Side-chain swaps in a nanobody against a putative quinol monooxygenase

The surface covered by this nanobody lies where strands, helices and loops meet on its target, a putative quinol monooxygenase from Actinomycetes. The strands present valine and isoleucine side chains, while the helices and loops add a mixture of nonpolar and charged groups. Every structure and binding outcome described here is computed rather than measured.

The target sequence is: MAMPITAMLMLYIRPECREAFIEAVGEVLLQAREEPGCLFLHAQEVVDEPGTFVLLERWRDLEEYRDVVLQQEYFKSYLELSESMYAKPRVVTVLNPVA

The starting nanobody sequence is: QVQLVESGGGSVQAGGSLRLSCAASGKVFFLLAMGWFRQAPGKEREGVAALNLLDKKTYYADSVKGRFTVSLDNAKNTVYLQMNSLKPEDTALYYCAASYRFTDYALRPENYAYWGQGTQVTVSA

Predicted complex (target, then binder):
Amino acid sequence: MAMPITAMLMLYIRPECREAFIEAVGEVLLQAREEPGCLFLHAQEVVDEPGTFVLLERWRDLEEYRDVVLQQEYFKSYLELSESMYAKPRVVTVLNPVA
Amino acid sequence: QVQLVESGGGSVQAGGSLRLSCAASGKVFFLLAMGWFRQAPGKEREGVAALNLLDKKTYYADSVKGRFTVSLDNAKNTVYLQMNSLKPEDTALYYCAASYRFTDYALRPENYAYWGQGTQVTVSA
């Protein structure tokens, strides 16, 4: 039985890495949106907080996301590249869709 | 919601071992984090060990590194804390905690929404 997951990610990027991060996240999202299980992926920056990004994403099945999508080489490459760019740890929050 | 039930606490002499268990029930599918916290009399609750439930990364307080191991049994929705080489200063009420939210500041109690009732660990000299 598929178990969809909706999540919000708060990402806090060091100022000197902002442009590199935007490029990296743009590249990974182009590929991630092609995954059959991706229902949506949106990346935004907080208007008055440069370097603070919000990703909203929904995947059709949590186990597929965890065990297949996160294991793709393009995703692993993005995670390795972006790991050094954080000013502080990311925050991941599971959401309930209400509308 | 999530219910957490700890077990495995008790009394042991210094140098001994104990294994704590925390069984999670209820709406557990989307949990992203589980961890162990402790509170000794007159002290603040402090993080001991924690797990990211997506990538299985573990986090440990400096005071327990190399002595304590946190692990997960996904099939039983149960997190364990193996405590070896116990010291009198490990004496505390040990709590299991869980959250639908994750951060690498995994040992901070304010990041957890669900808490067990605690299990007492007493280490005598």

Residues are numbered sequentially along each chain, not by an antibody scheme. Each trial is made on the best design so far and compared with it.

Is complex formation with the target predicted to be favoured or disfavoured by L32G? Strongly disfavoured. The binder's L32, in CDR1, rests against the target's strand residues V92 and V94. Glycine has no side chain to put there, and the variant cannot be placed reliably on the target. The fit of leucine against this nonpolar patch probably helps to seat the nanobody. The starting design stays.

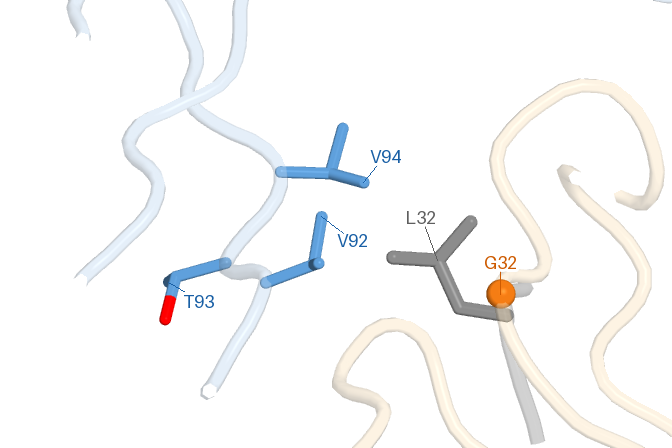
The binder's L32G swap beside target V92, T93 and V94, with the old side chain in gray, the new one in orange and target residues in blue. Throughout, dashed lines are the polar contacts of just the one model drawn; the text counts only contacts that most of the models share.

What is the predicted effect of F102L+T103D on binding? Negative. In CDR3, the backbone of F102 hydrogen-bonds to that of target V92, and T103 bonds to the backbone of target R90. No dependable binding geometry emerges after the swaps. Losing the aromatic ring, adding a charge beside the target's backbone, or both could be responsible, and this trial cannot separate them. Neither swap is kept.

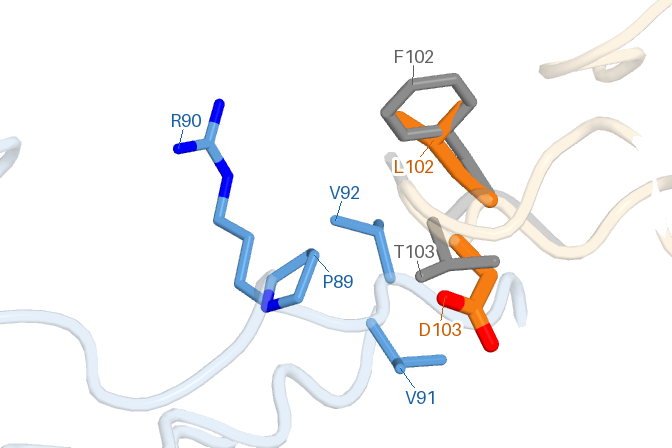
The binder's F102L+T103D swaps with target P89, R90, V91 and V92.

Should the D55E variant bind worse than the best design so far? No, it is predicted to bind better. The binder's D55, in CDR2, only grazes target R90, whereas E55 forms a salt bridge with it. Glutamate carries the same charge on a side chain one carbon longer, which probably supplies the reach needed to pair with the arginine. D55E is carried forward.

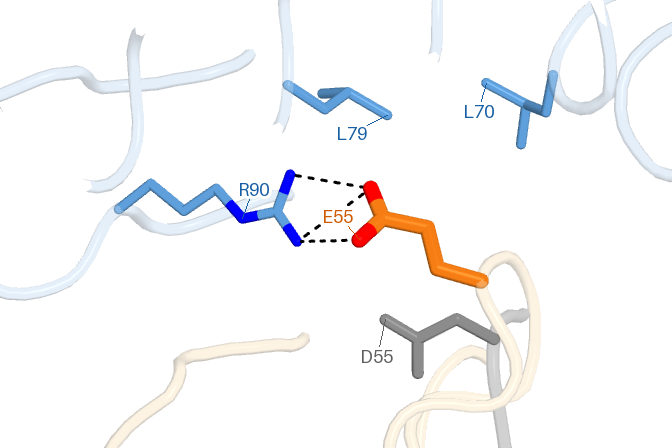
The binder's D55E swap with target L70, L79 and R90.

Does F29V favour or disfavour the modelled complex? Neither; formation is about the same. In CDR1, F29 lies against target M3 and L62. The smaller valine keeps only M3, which the binder's neighbouring F30 now also contacts. The ring's contact with target L62 therefore seems dispensable, or else is offset by that adjustment. The swap is not adopted.

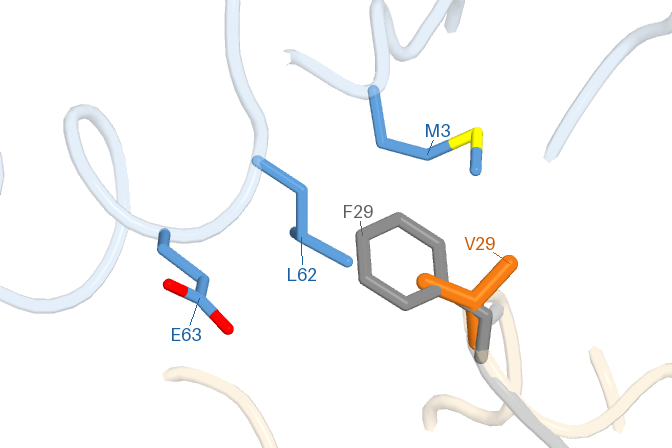
The binder's F29V swap near target M3, L62 and E63.

What effect is T103L expected to have on binding? A negative one. This CDR3 threonine hydrogen-bonds to the backbone of target R90, while leucine, which has no hydroxyl, leans on target V91 instead. The binder's R101 shifts from target V91 to T93. A bulkier side chain may disturb how the loop sits, and new contacts from binder F30 to target M3 and binder L54 to target Y65 do not compensate. Threonine stays.

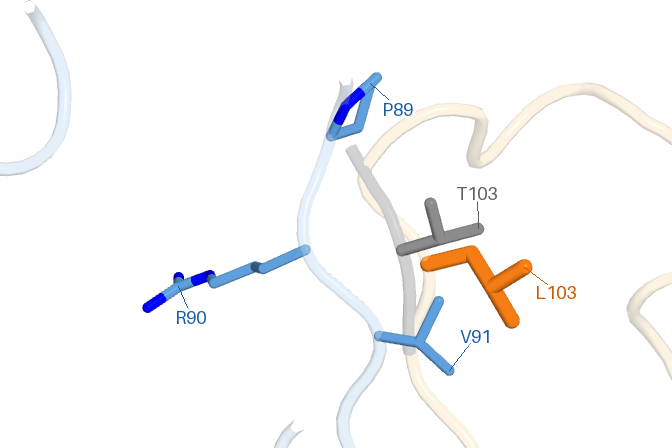
The binder's T103L swap beside target P89, R90 and V91.

Is the F29E variant expected to bind worse than the best design so far? No, it should bind better. Glutamate in CDR1 keeps the contact with target M3 and gives up target L62, while binder F30 gains M3. The binder's D104 also comes near the like-charged target E83, hardly an obvious benefit. Valine produces the same CDR1 contact changes without a gain, so the contacts do not explain this result. F29E is carried forward.

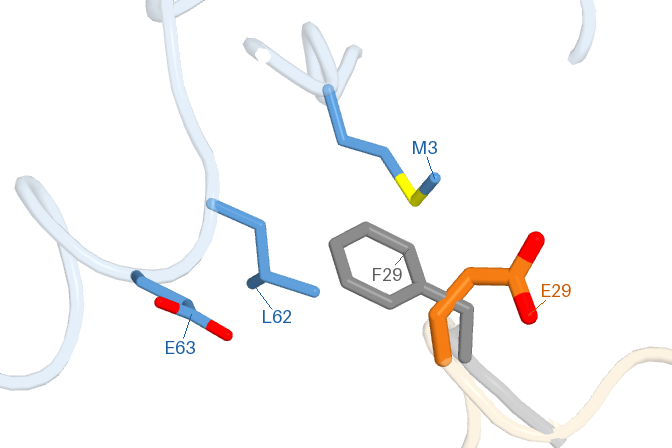
The binder's F29E swap with target M3, L62 and E63.

Is the computed complex favoured or disfavoured by Y105D? Favoured. Tyrosine and aspartate at this CDR3 position both sit against target P89, and the binder's adjacent D104 loses its own contact with that proline. The large ring is evidently unnecessary. A small charged group may be more comfortable beside this target loop, although no new contact accounts for the gain. Y105D joins the design.

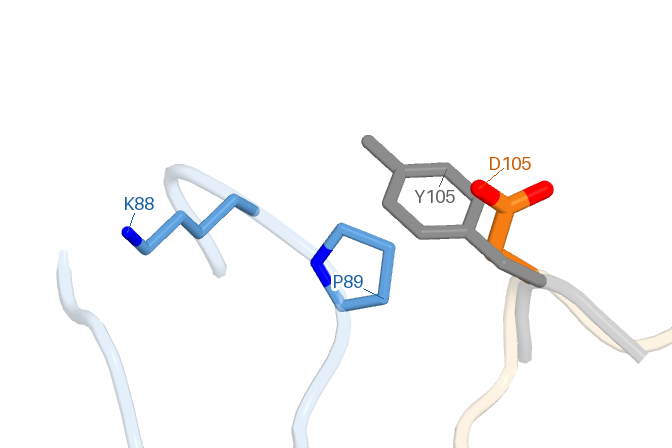
The binder's Y105D swap beside target K88 and P89.

How does F30L affect predicted binding? Neutrally. The binder's F30, in CDR1, spreads across target M3, P4, I5, L62 and V94, whereas leucine keeps just I5 and V94. A smaller hydrophobic side chain seems sufficient here, a reminder that touching more residues need not make a design better. Phenylalanine remains in the best design so far.

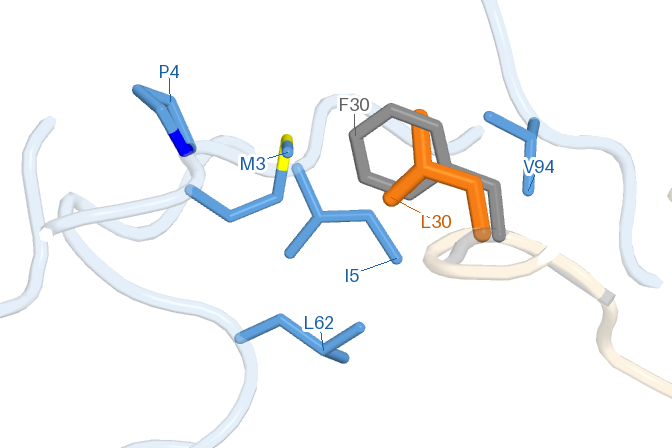
The binder's F30L swap among target M3, P4, I5, L62 and V94.

Should Y100V+D104W bind worse than the best design so far? Yes, it is predicted to bind far worse. Beforehand, CDR3 residue Y100 only brushes target V92, T93 and V94, while binder D104 forms a salt bridge with target R90 and lies near the like-charged E83. The variant has no trustworthy placement on the target. Trading the salt bridge for a bulky neutral ring is a plausible cause, but this pair alone cannot assign the blame. Both swaps are dropped.

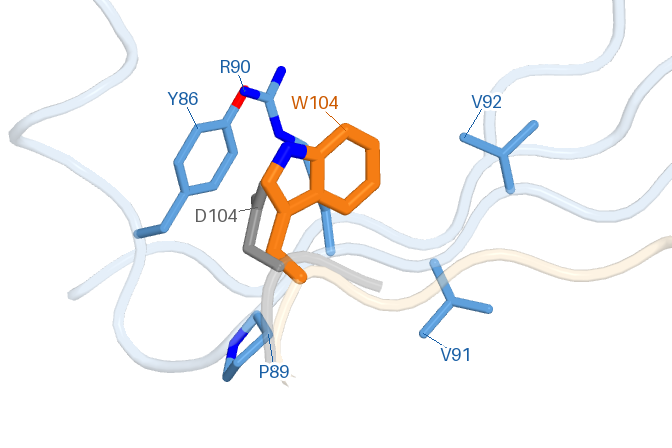
The binder's D104W swap with target Y86, P89, R90, V91 and V92.

Is complex formation predicted to be favoured or disfavoured by F30L+R101G? Favoured. In CDR1, L30 keeps target M3 and I5 from phenylalanine's wider footprint. In CDR3, the contact of R101 with target V91 gives way to a glycine that skims V92 and V94. Elsewhere, binder L32 moves from target V92 to I5, binder L54 gains target L70, and binder Y100 settles on target V94. The binder's D104 is no longer close to target E83, though binder K56 loses its salt bridge with target D67.

Because F30L alone is neutral on the same design, the gain points to R101G, at least alongside L30. Glycine may give the loops room to settle. Both swaps are carried forward.

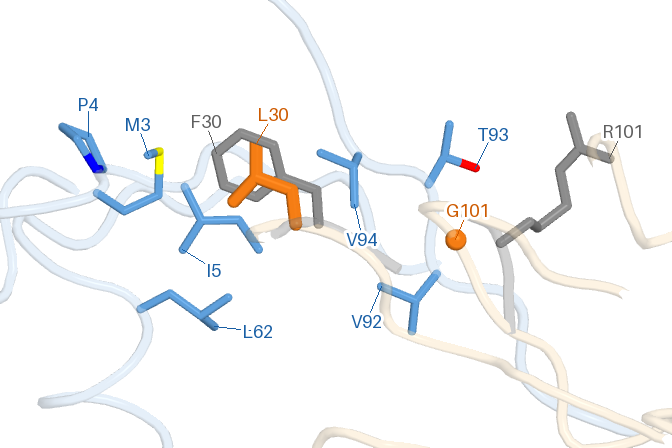
The binder's F30L+R101G swaps with target M3, P4, I5, L62, V92, T93 and V94.

What is the computed effect of F102R on binding? Strongly negative. The binder's F102 lies against target R90 and V92 and pairs its backbone with that of V92. With arginine, no reliable arrangement of the complex is found. The swap removes a ring and brings positive charge toward the target's own arginine, either of which could unseat CDR3. The earlier loss with F102L+T103D is also consistent with a need for the ring. F102 stays.

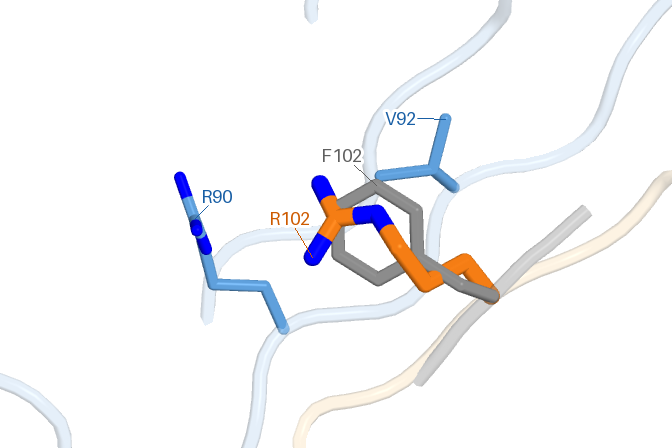
The binder's F102R swap beside target R90 and V92.

Is S99A expected to bind worse than the best design so far? No, about the same. Neither serine nor alanine at this CDR3 position makes lasting contact with the target, so the hydroxyl appears to contribute little. The binder's D104 stops packing against target R90, at no evident cost. The swap is not kept.

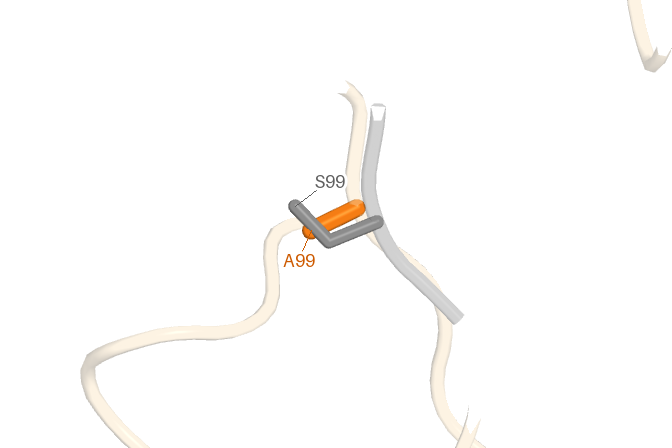
The binder's S99A swap, with no target residue near enough to be drawn.

Does A106M favour or disfavour the predicted complex? It favours it. Neither side chain at this CDR3 position steadily touches the target, so the effect is presumably indirect. The binder's K56 now lies against target R66 and regains its salt bridge with D67, while binder D104 takes over from T103 in hydrogen-bonding to the backbone of target R90. A salt bridge between binder K57 and target E83 is lost. Methionine may alter how the loops are supported, and A106M is carried forward.

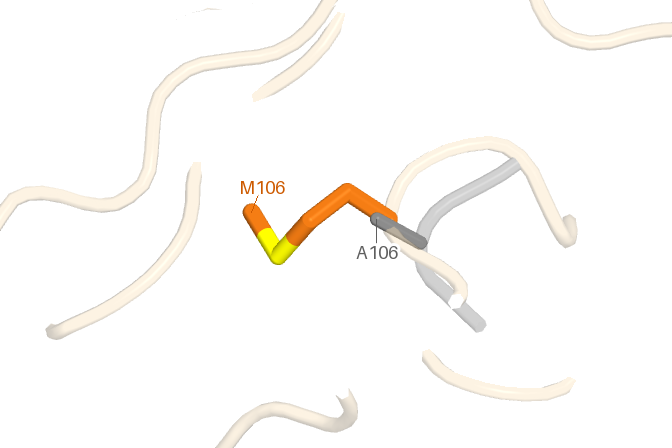
The binder's A106M swap, with no target residue within drawing distance.

What is the modelled effect of L54W on binding? Negative. In CDR2, L54 nestles against the target's helical residues Y65, R66 and L70. Tryptophan instead contacts target I5, A7, L62 and Y65 and hydrogen-bonds to Y65. Neighbouring binder residues also gain contacts, but binder F102 loses its packing against target R90. The large ring may shift the nanobody at the expense of a better fit elsewhere. Leucine stays.

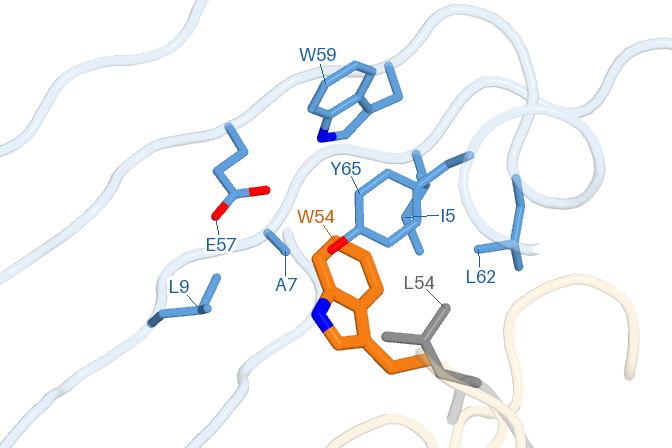
The binder's L54W swap among target I5, A7, L9, E57, W59, L62 and Y65.

Should Y100V by itself bind worse than the best design so far? Yes, its predicted binding is worse. Both tyrosine and valine at this CDR3 position touch target V94, but with valine the binder's L32 loses target I5 and V94. The salt bridge from binder K57 to target E83 returns without making up the difference. Tyrosine may matter partly by holding CDR1 against the target's strands, and it is retained.

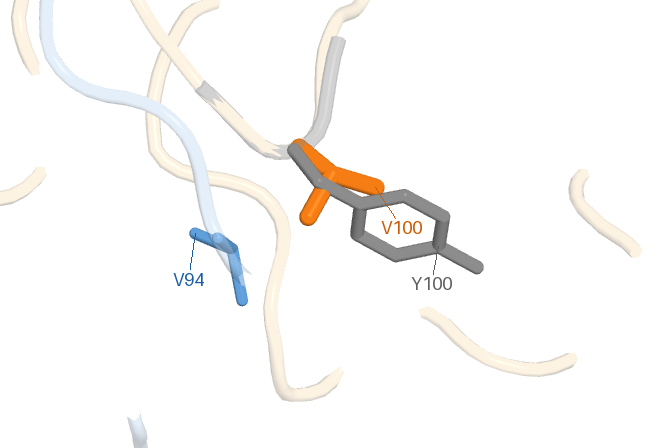
The binder's Y100V swap beside target V94.

Is the modelled complex favoured or disfavoured by L32I? Strongly disfavoured. Leucine in CDR1 contacts target I5, L62 and V94, while isoleucine contacts V92 and V94. The binder's L54 also loses target R66 and L70, and binder D104 loses a hydrogen bond to the backbone of target R90, although binder Y100 gains a backbone bond with target V94. Isoleucine matches leucine in size but branches closer to the backbone. Together with L32G, this suggests that the site needs leucine's shape as well as its hydrophobicity. L32 stays.

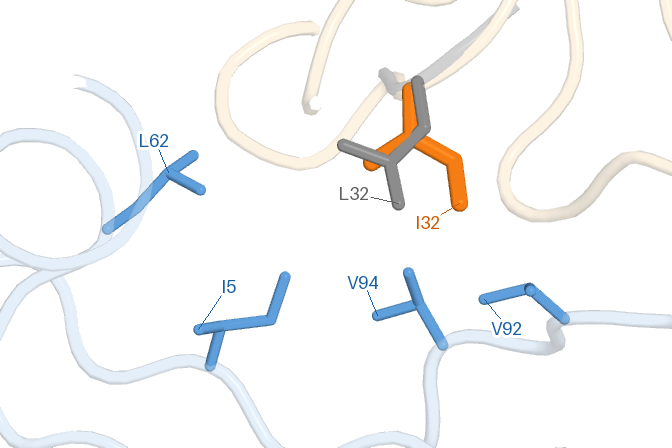
The binder's L32I swap with target I5, L62, V92 and V94.

What effect does E29G have on predicted binding? A neutral one. The binder's E29 rests on target M3, whereas glycine makes only glancing contact with M3 and L62. Since glycine does about as well, the earlier gain from F29E is unlikely to depend on a specific interaction of the negative charge. This CDR1 position appears tolerant, and glutamate remains.

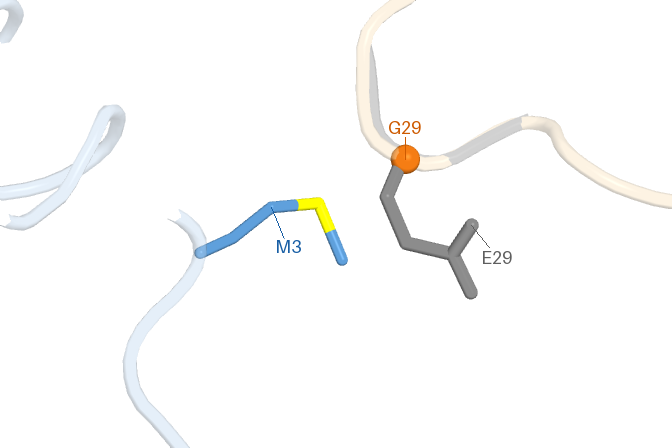
The binder's E29G swap beside target M3.

Is D104W by itself expected to bind worse than the best design so far? Yes, far worse. This CDR3 aspartate lies against target P89 and R90, holding R90 through a salt bridge and hydrogen bonds to its backbone. Tryptophan gives up those bonds and spreads over target Y12, K88, P89 and V91. The binder's L32 also loses target I5 and L62, and binder L54 loses target L70. Broad packing seems a poor substitute for matched charge and hydrogen bonding, which may also explain much of the loss with Y100V+D104W. D104 stays.

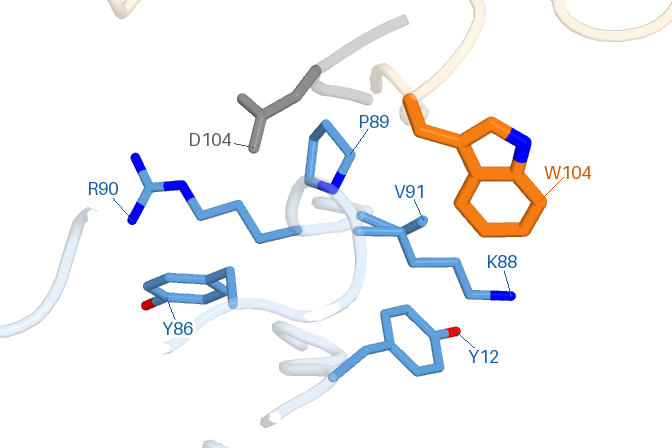
The binder's D104W swap among target Y12, Y86, K88, P89, R90 and V91.

Is complex formation predicted to be favoured or disfavoured by T103V? Neither; it is essentially unaffected. Threonine and valine at this CDR3 position both lie against target V91, and binder D104 loses a hydrogen bond to the backbone of target R90 without a clear penalty. Valine has nearly the shape of threonine, so, set beside T103L, this suggests that compact size matters more than the hydroxyl, though the surrounding design differs between those trials. Threonine is kept.

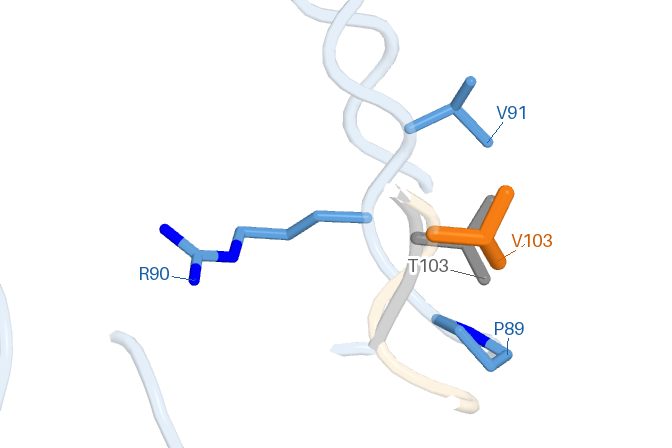
The binder's T103V swap with target P89, R90 and V91.

The best design overall carries F29E+F30L+D55E+R101G+Y105D+A106M. It is predicted to bind far better than the starting nanobody, and its interface is modelled with confidence.

Its sequence is: QVQLVESGGGSVQAGGSLRLSCAASGKVELLLAMGWFRQAPGKEREGVAALNLLEKKTYYADSVKGRFTVSLDNAKNTVYLQMNSLKPEDTALYYCAASYGFTDDMLRPENYAYWGQGTQVTVSA

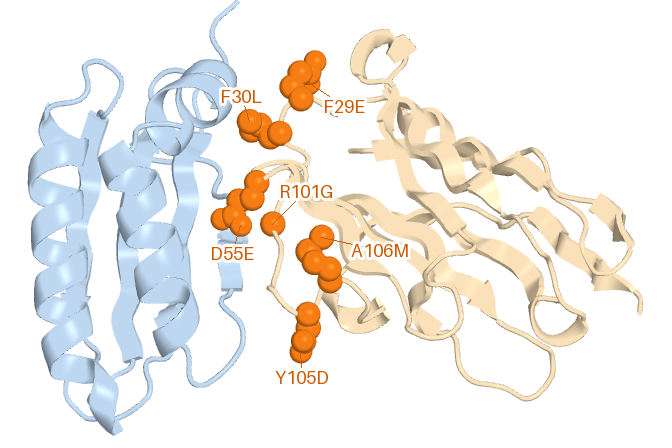
The whole final complex, with the target in pale blue, the binder in pale orange and the side chains that differ from the start as orange spheres.

Against this target, the predictions favour well-fitted nonpolar side chains on the strands and helices, with acidic partners for target R90. On the binder, that means leucine at 32 against target I5, L62 and V94, leucine at 54 against target Y65, R66 and L70, and tyrosine at 100 beside target V94. They favour phenylalanine at binder position 102, its backbone paired with target V92, and glutamate at 55 and aspartate at 104, both bridging to target R90. The binder's K56 adds a salt bridge with target D67, though no swap tests it.

Around this core, the predictions favour a compact residue at binder position 103, aspartate at 105, methionine at 106, and glycine at 101 alongside leucine at 30. Position 29 needs no ring and accepts glutamate or glycine. They argue against removing or reshaping the binder's L32, shrinking Y100 to valine, putting arginine at 102, and adding bulk at 54, 103 or 104, even where the larger side chain touches more of the target.